The surface to be covered is a largely helical patch on a CBS domain-containing protein from Actinomycetota. Alanine, leucine, valine, isoleucine and phenylalanine side chains make up most of it, with several glutamates and arginines alongside. The binder is a 69-residue miniprotein with three helices.

Target sequence: MKVKDIMTKRAVCIGPEASAQEAASKMRREKIGSLLVVNEEGKLLGIVTDRIIALDVAGKGLDPRQAKVNDFMEENIISISPEMDLAKAARLLEELEIRYLPVVRNDEVVGILSVSDIARFVQKFIDSIFVELTERVKKRERERR

Starting binder sequence: SRRRRRRRRRKIRIIMLKLFLEFIEEFDKLKEKIDDDDEDDLPKAILNSPKFQEYISKFKSLLKALKSV

Folding the sequences together gives this model.
């Protein structure tokens, strides 16, 4: 089973020339705490978080309308391949104690893998097994008649 | 408190990831034992496995706990 099989294909992104205010507004609208910083070609440049904005923009007394994401984003990002084994990616999430990993192919962002994606997969898997069991019981009862 | 809820959610996520790692490993082992010609046996093997029944029960509890926080 591969990362691409369960990952969220729509990552919420922002450009490097966007302001801290624009980044914070997007986080608020999307109800998320972080954005992937990508260029026009979709290349992953960095990550910006609500904590980074609080500490590196507000905490430094910078104007959030003028501070640009490129100037304060985190550039040292651990990313994974969509072809990575899901177990290996889950181990990275656990060991690094992080909530998600950017999924990158040829330097381009193709999605994110989150703990919520794993939880959703587990729920779907459990539901699928329960449906299969119910259908087999119904089939056996029909055949016994 | 908000701090207590965050610690509890983080703990639940770590436990869930560890359980998921065990589940995937056991699932791969079970799949290797089943002949490719008998793919219909995989659902039966899962349903009849006490280990997978235990994994399913633990996942249900963890998912419920995560939603309540």
């Amino acid at each position: 089973m591969k990362v691409k099989d369960i990952m969220t294909k729509r990552a919420v992104c922002i450009g490097p020339e966007a302001s801290a205010q624009e980044a914070a507004s997007k986080m608020r609208r999307e109800k998320i705490g972080s954005l992937l910083v990508v260029n026009e070609e979709g290349k992953l440049l960095g990550i910006v978080t609500d904590r980074i904005i609080a500490l590196d923009v507000a905490g430094k007394g910078l104007d959030p309308r003028q501070a640009k994401v490129n100037d304060f984003m985190e550039e040292n990002i651990i990313s994974i391949s969509p072809e990575m084994d899901l177990a290996k990616a889950a181990r990275l999430l656990e060991e690094l104690e992080i909530r998600y990993l950017p999924v990158v192919r040829n330097d381009e962002v193709v999605g994110i893998l989150s703990v919520s994606d794993i939880a959703r997969f587990v729920q779907k898997f459990i539901d699928s097994i329960f449906v299969e069991l119910t259908e087999r019981v119904k089939k056996r009862e029909r055949e016994r008649r | 408190s908000r701090r207590r809820r965050r610690r509890r959610r983080r703990k639940i996520r770590i436990i869930m990831l560890k359980l998921f790692l065990e589940f995937i490993e056991e699932f791969d082992k079970l799949k290797e034992k089943i002949d490719d010609d008998d793919e219909d046996d995989l659902p039966k093997a899962i349903l009849n496995s006490p280990k997978f029944q235990e994994y399913i029960s633990k996942f249900k509890s963890l998912l419920k706990a995560l939603k309540s926080v």

All structures and changes in binding described here are computed predictions, not measurements. Each round alters the parent sequence, meaning the best binder so far. At the outset, the binder's first helix lies across the target's Leu86 to Arg99 and Val115 to Phe125 stretches. Its second helix reaches the area around target Ile129, and its third covers target Ala119 to Ile126.

Round 1 puts glutamate in place of Lys18, a first-helix residue that rests against the target's Glu94. Carrying this change, the binder is predicted to bind worse than the parent sequence. No reliable bound arrangement emerges, but a likely reason is repulsion between the two glutamates. Lysine stays.

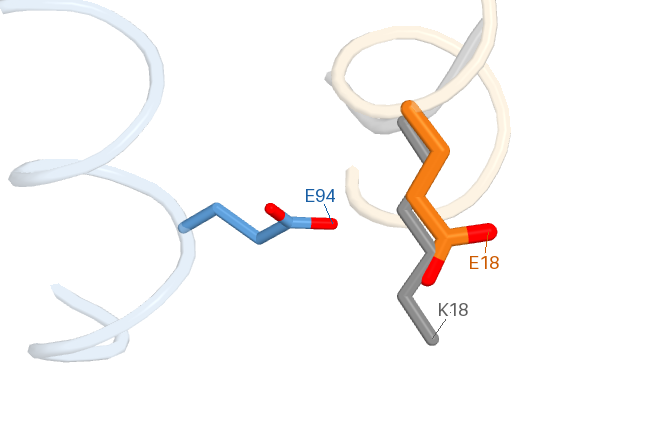
Glutamate in place of Lys18 near target Glu94, with the old side chain gray, the new one orange and the target residue blue. Throughout, dashed lines are the polar contacts of just the one model drawn; some don't hold up in repeat predictions, and the text doesn't count them.

Round 2 tries phenylalanine in place of Lys18, beside target Glu94, and tryptophan in place of Phe59, which touches target Val122 from the third helix. The computed outcome for engagement of the target is a loss, and the binder's placement becomes uncertain. Removing the positive charge or enlarging the ring could each be responsible, and neither change is kept.

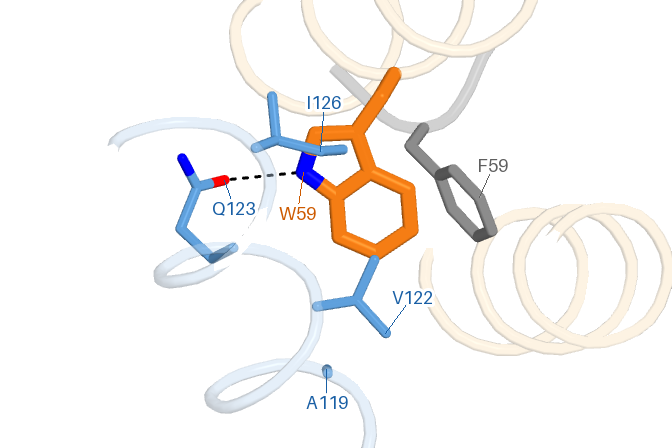
Tryptophan in place of Phe59, with target Ala119, Val122, Gln123 and Ile126.

Round 3 makes a single change, tyrosine in place of Phe59, at the contact with target Val122. The variant is expected to bind less well, and it cannot be positioned with confidence. Tyrosine adds only a hydroxyl group, so this site probably lacks either the room or a hydrogen-bond partner for it. The starting sequence remains the parent.

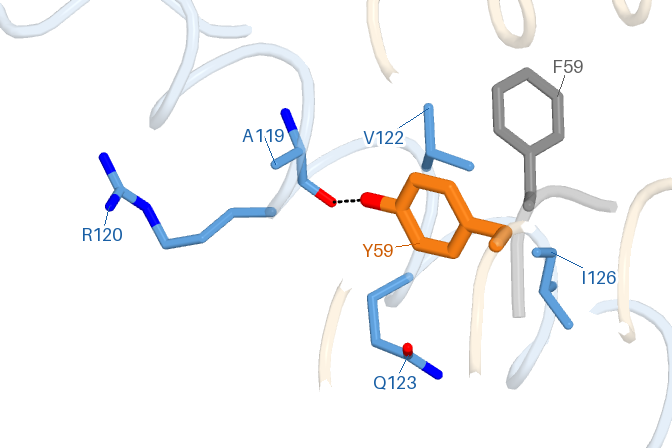
Tyrosine in place of Phe59, with target Ala119, Arg120, Val122, Gln123 and Ile126.

Round 4 pairs arginine in place of Lys18, next to target Glu94, with arginine in place of Leu47, which lies against target Ile129 and Leu133 from the second helix. Modeling suggests that the binder gains affinity. Arg18 forms a salt bridge with Glu94, while Arg47 keeps the Ile129 contact and bridges to target Glu132, despite the positive Arg136 nearby on the target. Arginine's long reach and broad charged tip plausibly suit both glutamates, though the two contributions cannot be separated. Both changes enter the parent sequence.

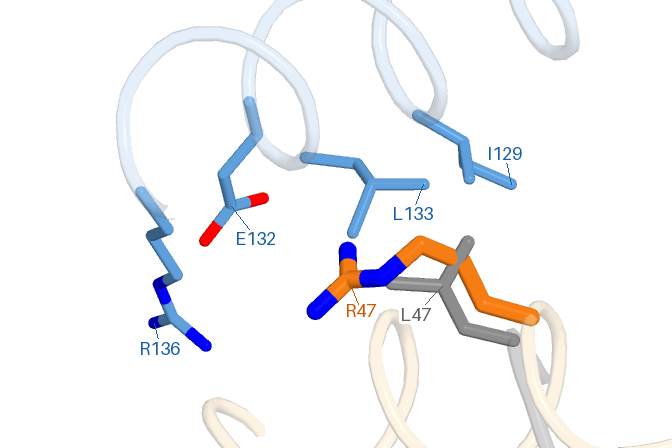
Arginine in place of Leu47, with target Ile129, Glu132, Leu133 and Arg136.

Round 5 puts lysine in place of Arg18, the partner of target Glu94, and leucine in place of Phe20, whose ring sits among target Leu86, Ala90, Ile118, Phe121 and Val122. In terms of predicted binding, this is a large step backward, with no dependable model of the complex. The starting binder docks with lysine at position 18, so suspicion falls on leucine being too small for the hydrophobic pocket, although that change is not tested alone. Both are dropped.

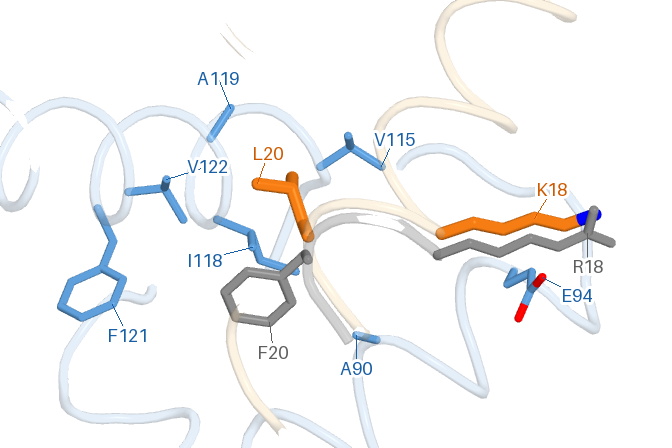
Leucine in place of Phe20 and lysine in place of Arg18, with target residues including Ala90, Glu94, Ile118, Phe121 and Val122.

Round 6 introduces tyrosine in place of Ile46, histidine in place of Arg47 and tryptophan in place of Gln53. Ile46 touches target Phe125 and Ile129, Arg47 meets target Ile129 and Glu132, and Gln53 only grazes target Phe130. With these changes, the binder is predicted to bind far worse and finds no clear position. Histidine is short and mostly uncharged, making it a poor partner for Glu132, and the two large rings may add crowding. The parent sequence stands.

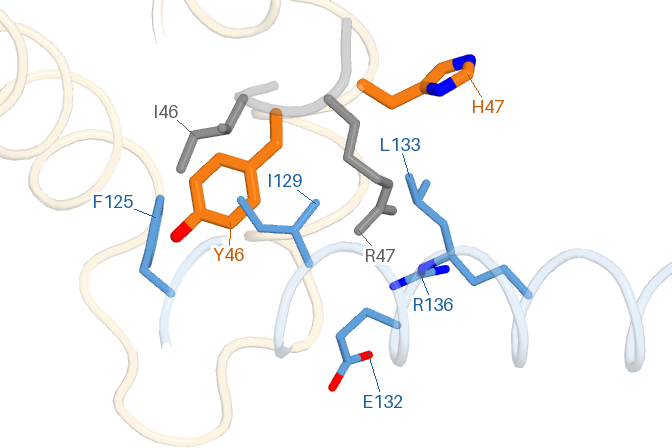
Histidine in place of Arg47 and tyrosine in place of Ile46, with target Phe125, Ile129, Glu132, Leu133 and Arg136.

Round 7 alters the third helix, with arginine in place of Ile56, tyrosine in place of Phe59 and proline in place of Lys60. Ile56 rests on target Ile126 and Phe130, which Lys60 merely brushes, and Phe59 covers target Ala119, Val122, Gln123 and Ile126. The predicted result is a loss of engagement, so none is kept. The binder shifts on the target: Arg56 retains both neighbors, Tyr59 keeps only Val122, and Pro60 makes no lasting contact. Tyrosine is already unfavorable alone, and proline may also distort the helix.

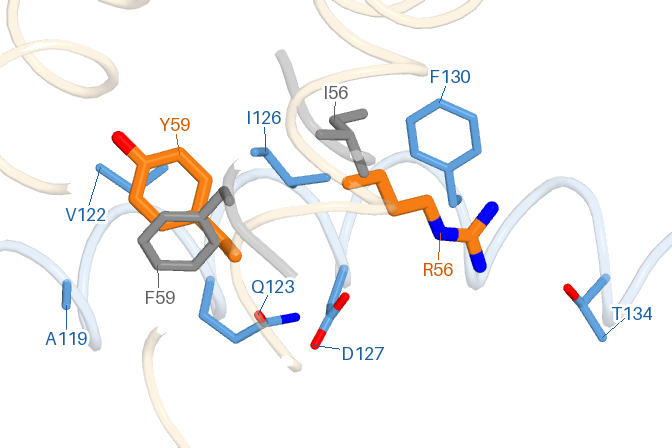
Tyrosine in place of Phe59 and arginine in place of Ile56, with target residues including Ala119, Val122, Ile126 and Phe130.

Round 8 puts methionine in place of Phe23, a first-helix residue leaning on target Phe125. This variant is expected to bind the target far better. Met23 touches target Val122 instead, while Arg47 loses its salt bridge to target Glu132 in this model. A flexible hydrophobic chain may fit here more easily than a rigid ring, but the contacts alone do not explain so large a gain. Met23 joins the parent sequence.

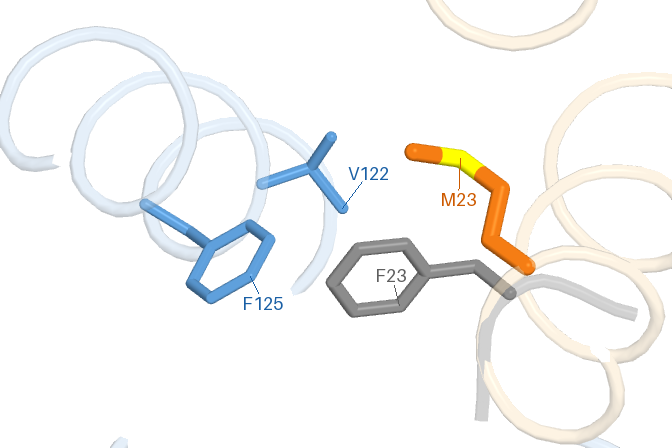
Methionine in place of Phe23, with target Val122 and Phe125.

Round 9 combines valine in place of Ile14, methionine in place of Phe52 and glutamine in place of Lys60. Ile14 contacts target Glu97, Phe52 contacts target Phe125, and Lys60 just reaches target Ile126. According to the modeling, the binder gains affinity. Val14 keeps the Glu97 contact, Met52 has no consistent partner on the target, and Gln60 settles against Ile126. That closer fit may help, but no single change can be credited, and all three are carried forward.

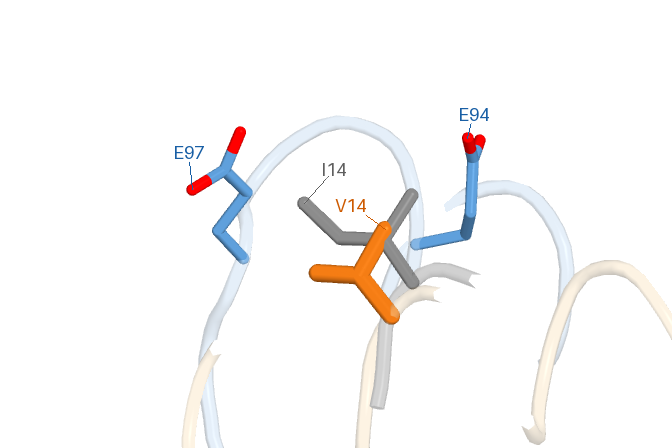
Valine in place of Ile14, with target Glu94 and Glu97.

Round 10 tries alanine in place of Arg4, which lies early in the first helix and has no regular contact with the target. For predicted binding, this is neither a gain nor a loss. Alanine makes no steady contact either, presumably because the position is outside the interface. The parent sequence keeps Arg4.

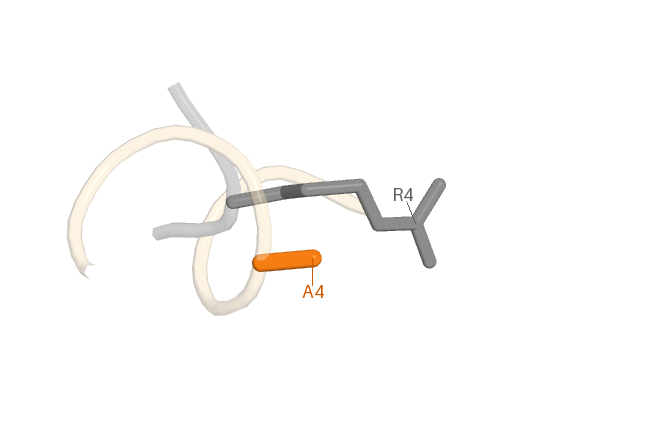
Alanine in place of Arg4, with no target residue close enough to be drawn.

Round 11 brings arginine in place of Leu21, methionine in place of Lys33 and leucine in place of Ile46. Leu21 sits against target Ala87 and Arg91, Lys33 has no steady target partner, and Ile46 touches target Phe125 and Ile129. Carrying all three, the binder is computed to bind worse, and the set is discarded. Leu46 preserves the old contacts and Met33 gains none. Arg21 forms a salt bridge with target Glu94 but brings its charge close to Arg91, which may offset the benefit.

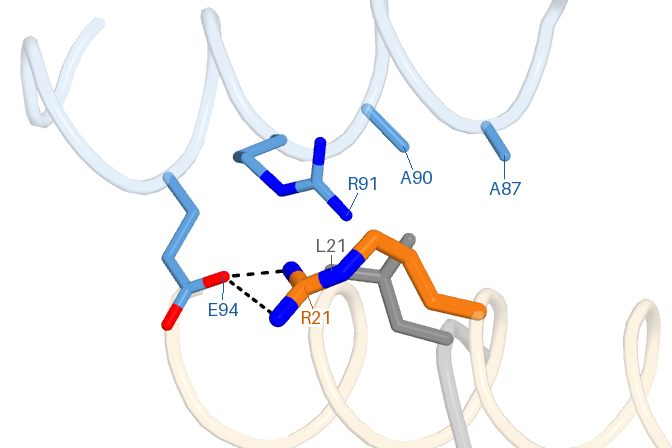
Arginine in place of Leu21, with target Ala87, Ala90, Arg91 and Glu94.

Round 12 uses just arginine in place of Leu21, by target Ala87 and Arg91, and leucine in place of Ile46, by target Phe125 and Ile129. The modeled outcome is again a loss, so the decline does not require Met33. Arg21 still bridges to target Glu94 while lying against Ala87, Ala90 and Arg91, surroundings that probably suit a nonpolar side chain better. The parent sequence is unchanged.

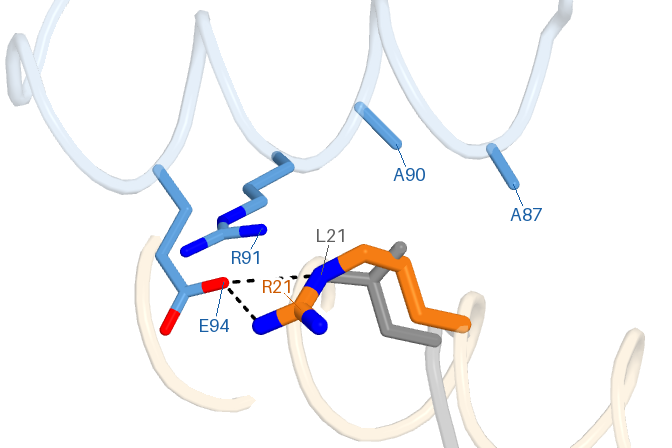
Arginine in place of Leu21, shown among target Ala87, Ala90, Arg91 and Glu94.

Round 13 puts alanine in place of Arg13, asparagine in place of Met16 and tyrosine in place of Arg18. Arg13 lies against target Val115 and the similarly charged Arg99, Met16 skims target Ala119, and Arg18 pairs with target Glu94. The variant is expected to bind far worse and is set aside. Its placement is too uncertain to read contacts from, but tyrosine cannot replace the salt bridge, alanine offers less packing surface, and asparagine tends to weaken helices. Any of these may contribute.

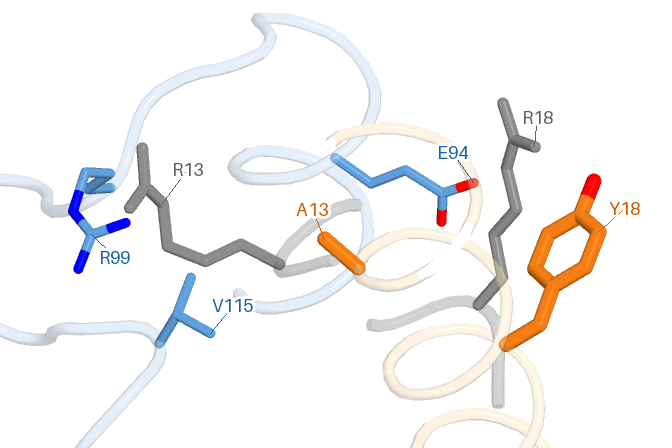
Alanine in place of Arg13 and tyrosine in place of Arg18, with target Glu94, Arg99 and Val115.

Round 14 isolates leucine in place of Ile46, which contacts target Phe125 and Ile129. Modeling suggests that the binder retains its affinity. Leucine touches the same residues, so this site appears to accept either shape of a medium-sized hydrophobic side chain. With nothing gained, Ile46 stays.

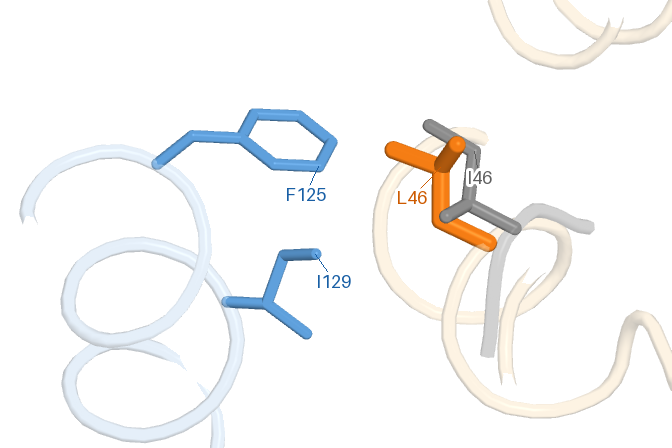
Leucine in place of Ile46, with target Phe125 and Ile129.

Round 15 isolates arginine in place of Leu21, the neighbor of target Ala87 and Arg91. In predicted binding, this is a large step backward from the parent sequence, which keeps leucine. Arg21 again reaches target Glu94 and sits near the charge of Arg91, while binder Arg10 and Val14 stop packing against target Glu97. A new salt bridge apparently does not repay putting a charge at this site. Why the loss is milder alongside Leu46 is unclear.

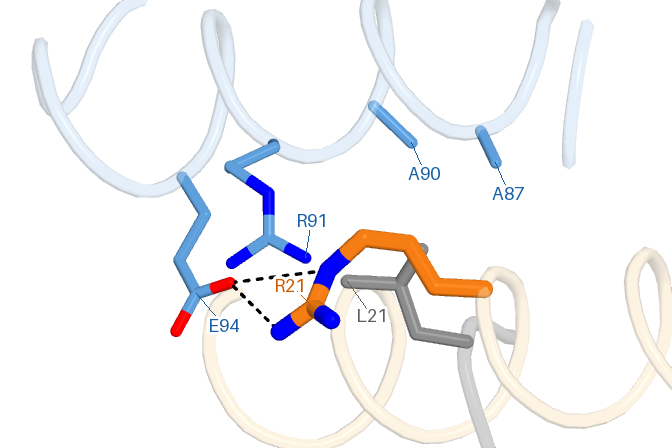
Arginine in place of Leu21, beside target Ala87, Ala90, Arg91 and Glu94.

Round 16 introduces aspartate in place of Arg13, lysine in place of Leu17 and histidine in place of Phe20. Arg13 touches target Arg99 and Val115, Leu17 sits among target Ala90, Leu93, Glu94 and Val115, and Phe20 occupies the pocket around target Ile118. So changed, the binder is predicted to bind far worse, with no trustworthy bound position. Aspartate could in principle attract Arg99, but burying polar groups at positions 17 and 20 probably costs much more. None is adopted.

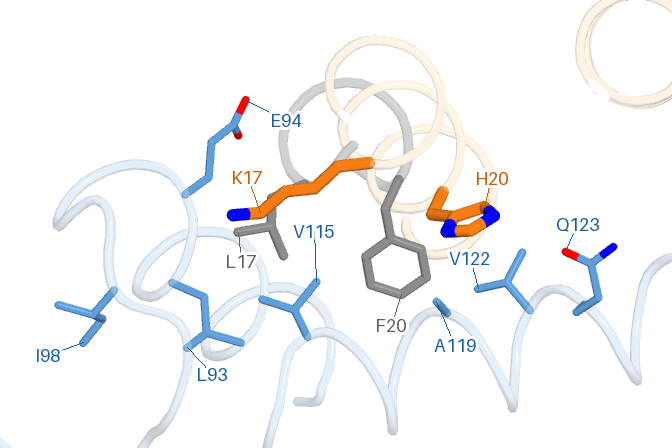
Histidine in place of Phe20 and lysine in place of Leu17, with target residues including Leu93, Glu94, Val115 and Val122.

Round 17 combines lysine in place of Leu21, glutamate in place of Ile24 and methionine in place of Ile56. Leu21 and Ile24 both touch target Ala87, Leu21 also meets target Arg91, and Ile56 rests on target Ile126 and Phe130. The computed outcome for engagement is a large loss, and the parent sequence stays. Lys21 and Glu24 give up their packing and each lies near a like charge, target Arg91 and Asp85 respectively, while Met56 keeps only Ile126. Repulsion and lost hydrophobic contact probably act together.

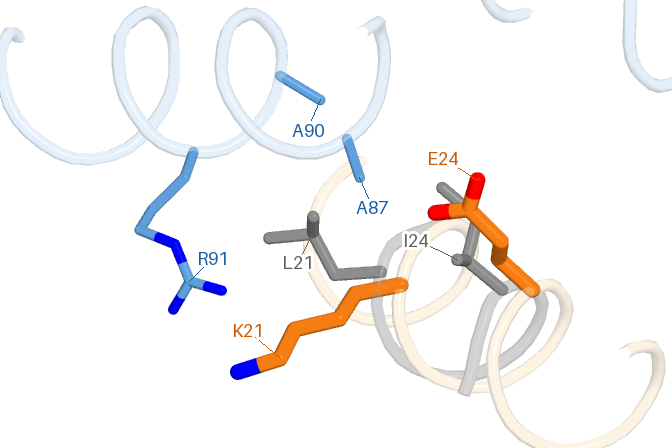
Lysine in place of Leu21 and glutamate in place of Ile24, with target Ala87, Ala90 and Arg91.

The best design overall is the one from round 9, which differs from the start by Val14, Arg18, Met23, Arg47, Met52 and Gln60. It is predicted to bind far better than the starting binder, and its interface is modeled with confidence.

Final binder sequence: SRRRRRRRRRKIRVIMLRLFLEMIEEFDKLKEKIDDDDEDDLPKAIRNSPKMQEYISKFQSLLKALKSV

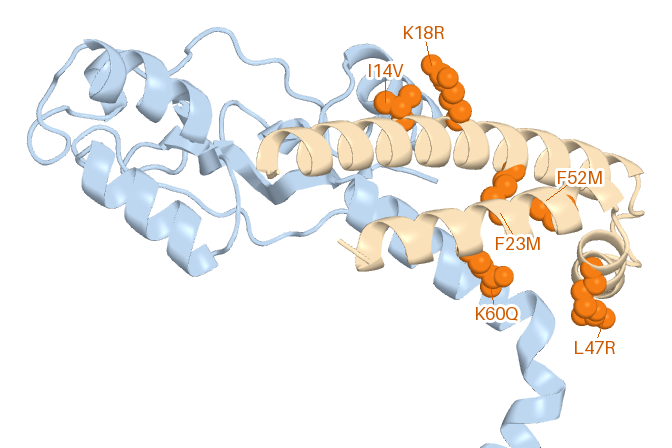
The whole final complex, with the target pale blue, the binder pale orange and the side chains that differ from the start as orange spheres.

Against this target, the predictions favor a hydrophobic face on the binder's first helix. Leu17 and Phe20 sit between the target helices that carry Ala90 and Val122, and Leu21 and Ile24 cover target Ala87. At position 23, methionine is strongly preferred to phenylalanine. The other helices extend this face, with isoleucine or leucine at position 46 against target Phe125 and Ile129, Ile56 and Gln60 against target Ile126, and phenylalanine at position 59 against target Ala119 and Val122.

Positive charge is favored where it faces a glutamate beside that core. Binder Arg18 pairs with target Glu94, and in the final model binder Arg47 pairs with target Glu132 and hydrogen-bonds to the backbone of target Ile129. The predictions disfavor glutamate at position 18, tyrosine at 59 and a positive charge at 21, even when it adds a salt bridge. Combined changes also warn, less directly, against shrinking Phe20, placing polar side chains at 17, 20 or 24, and putting proline in the third helix.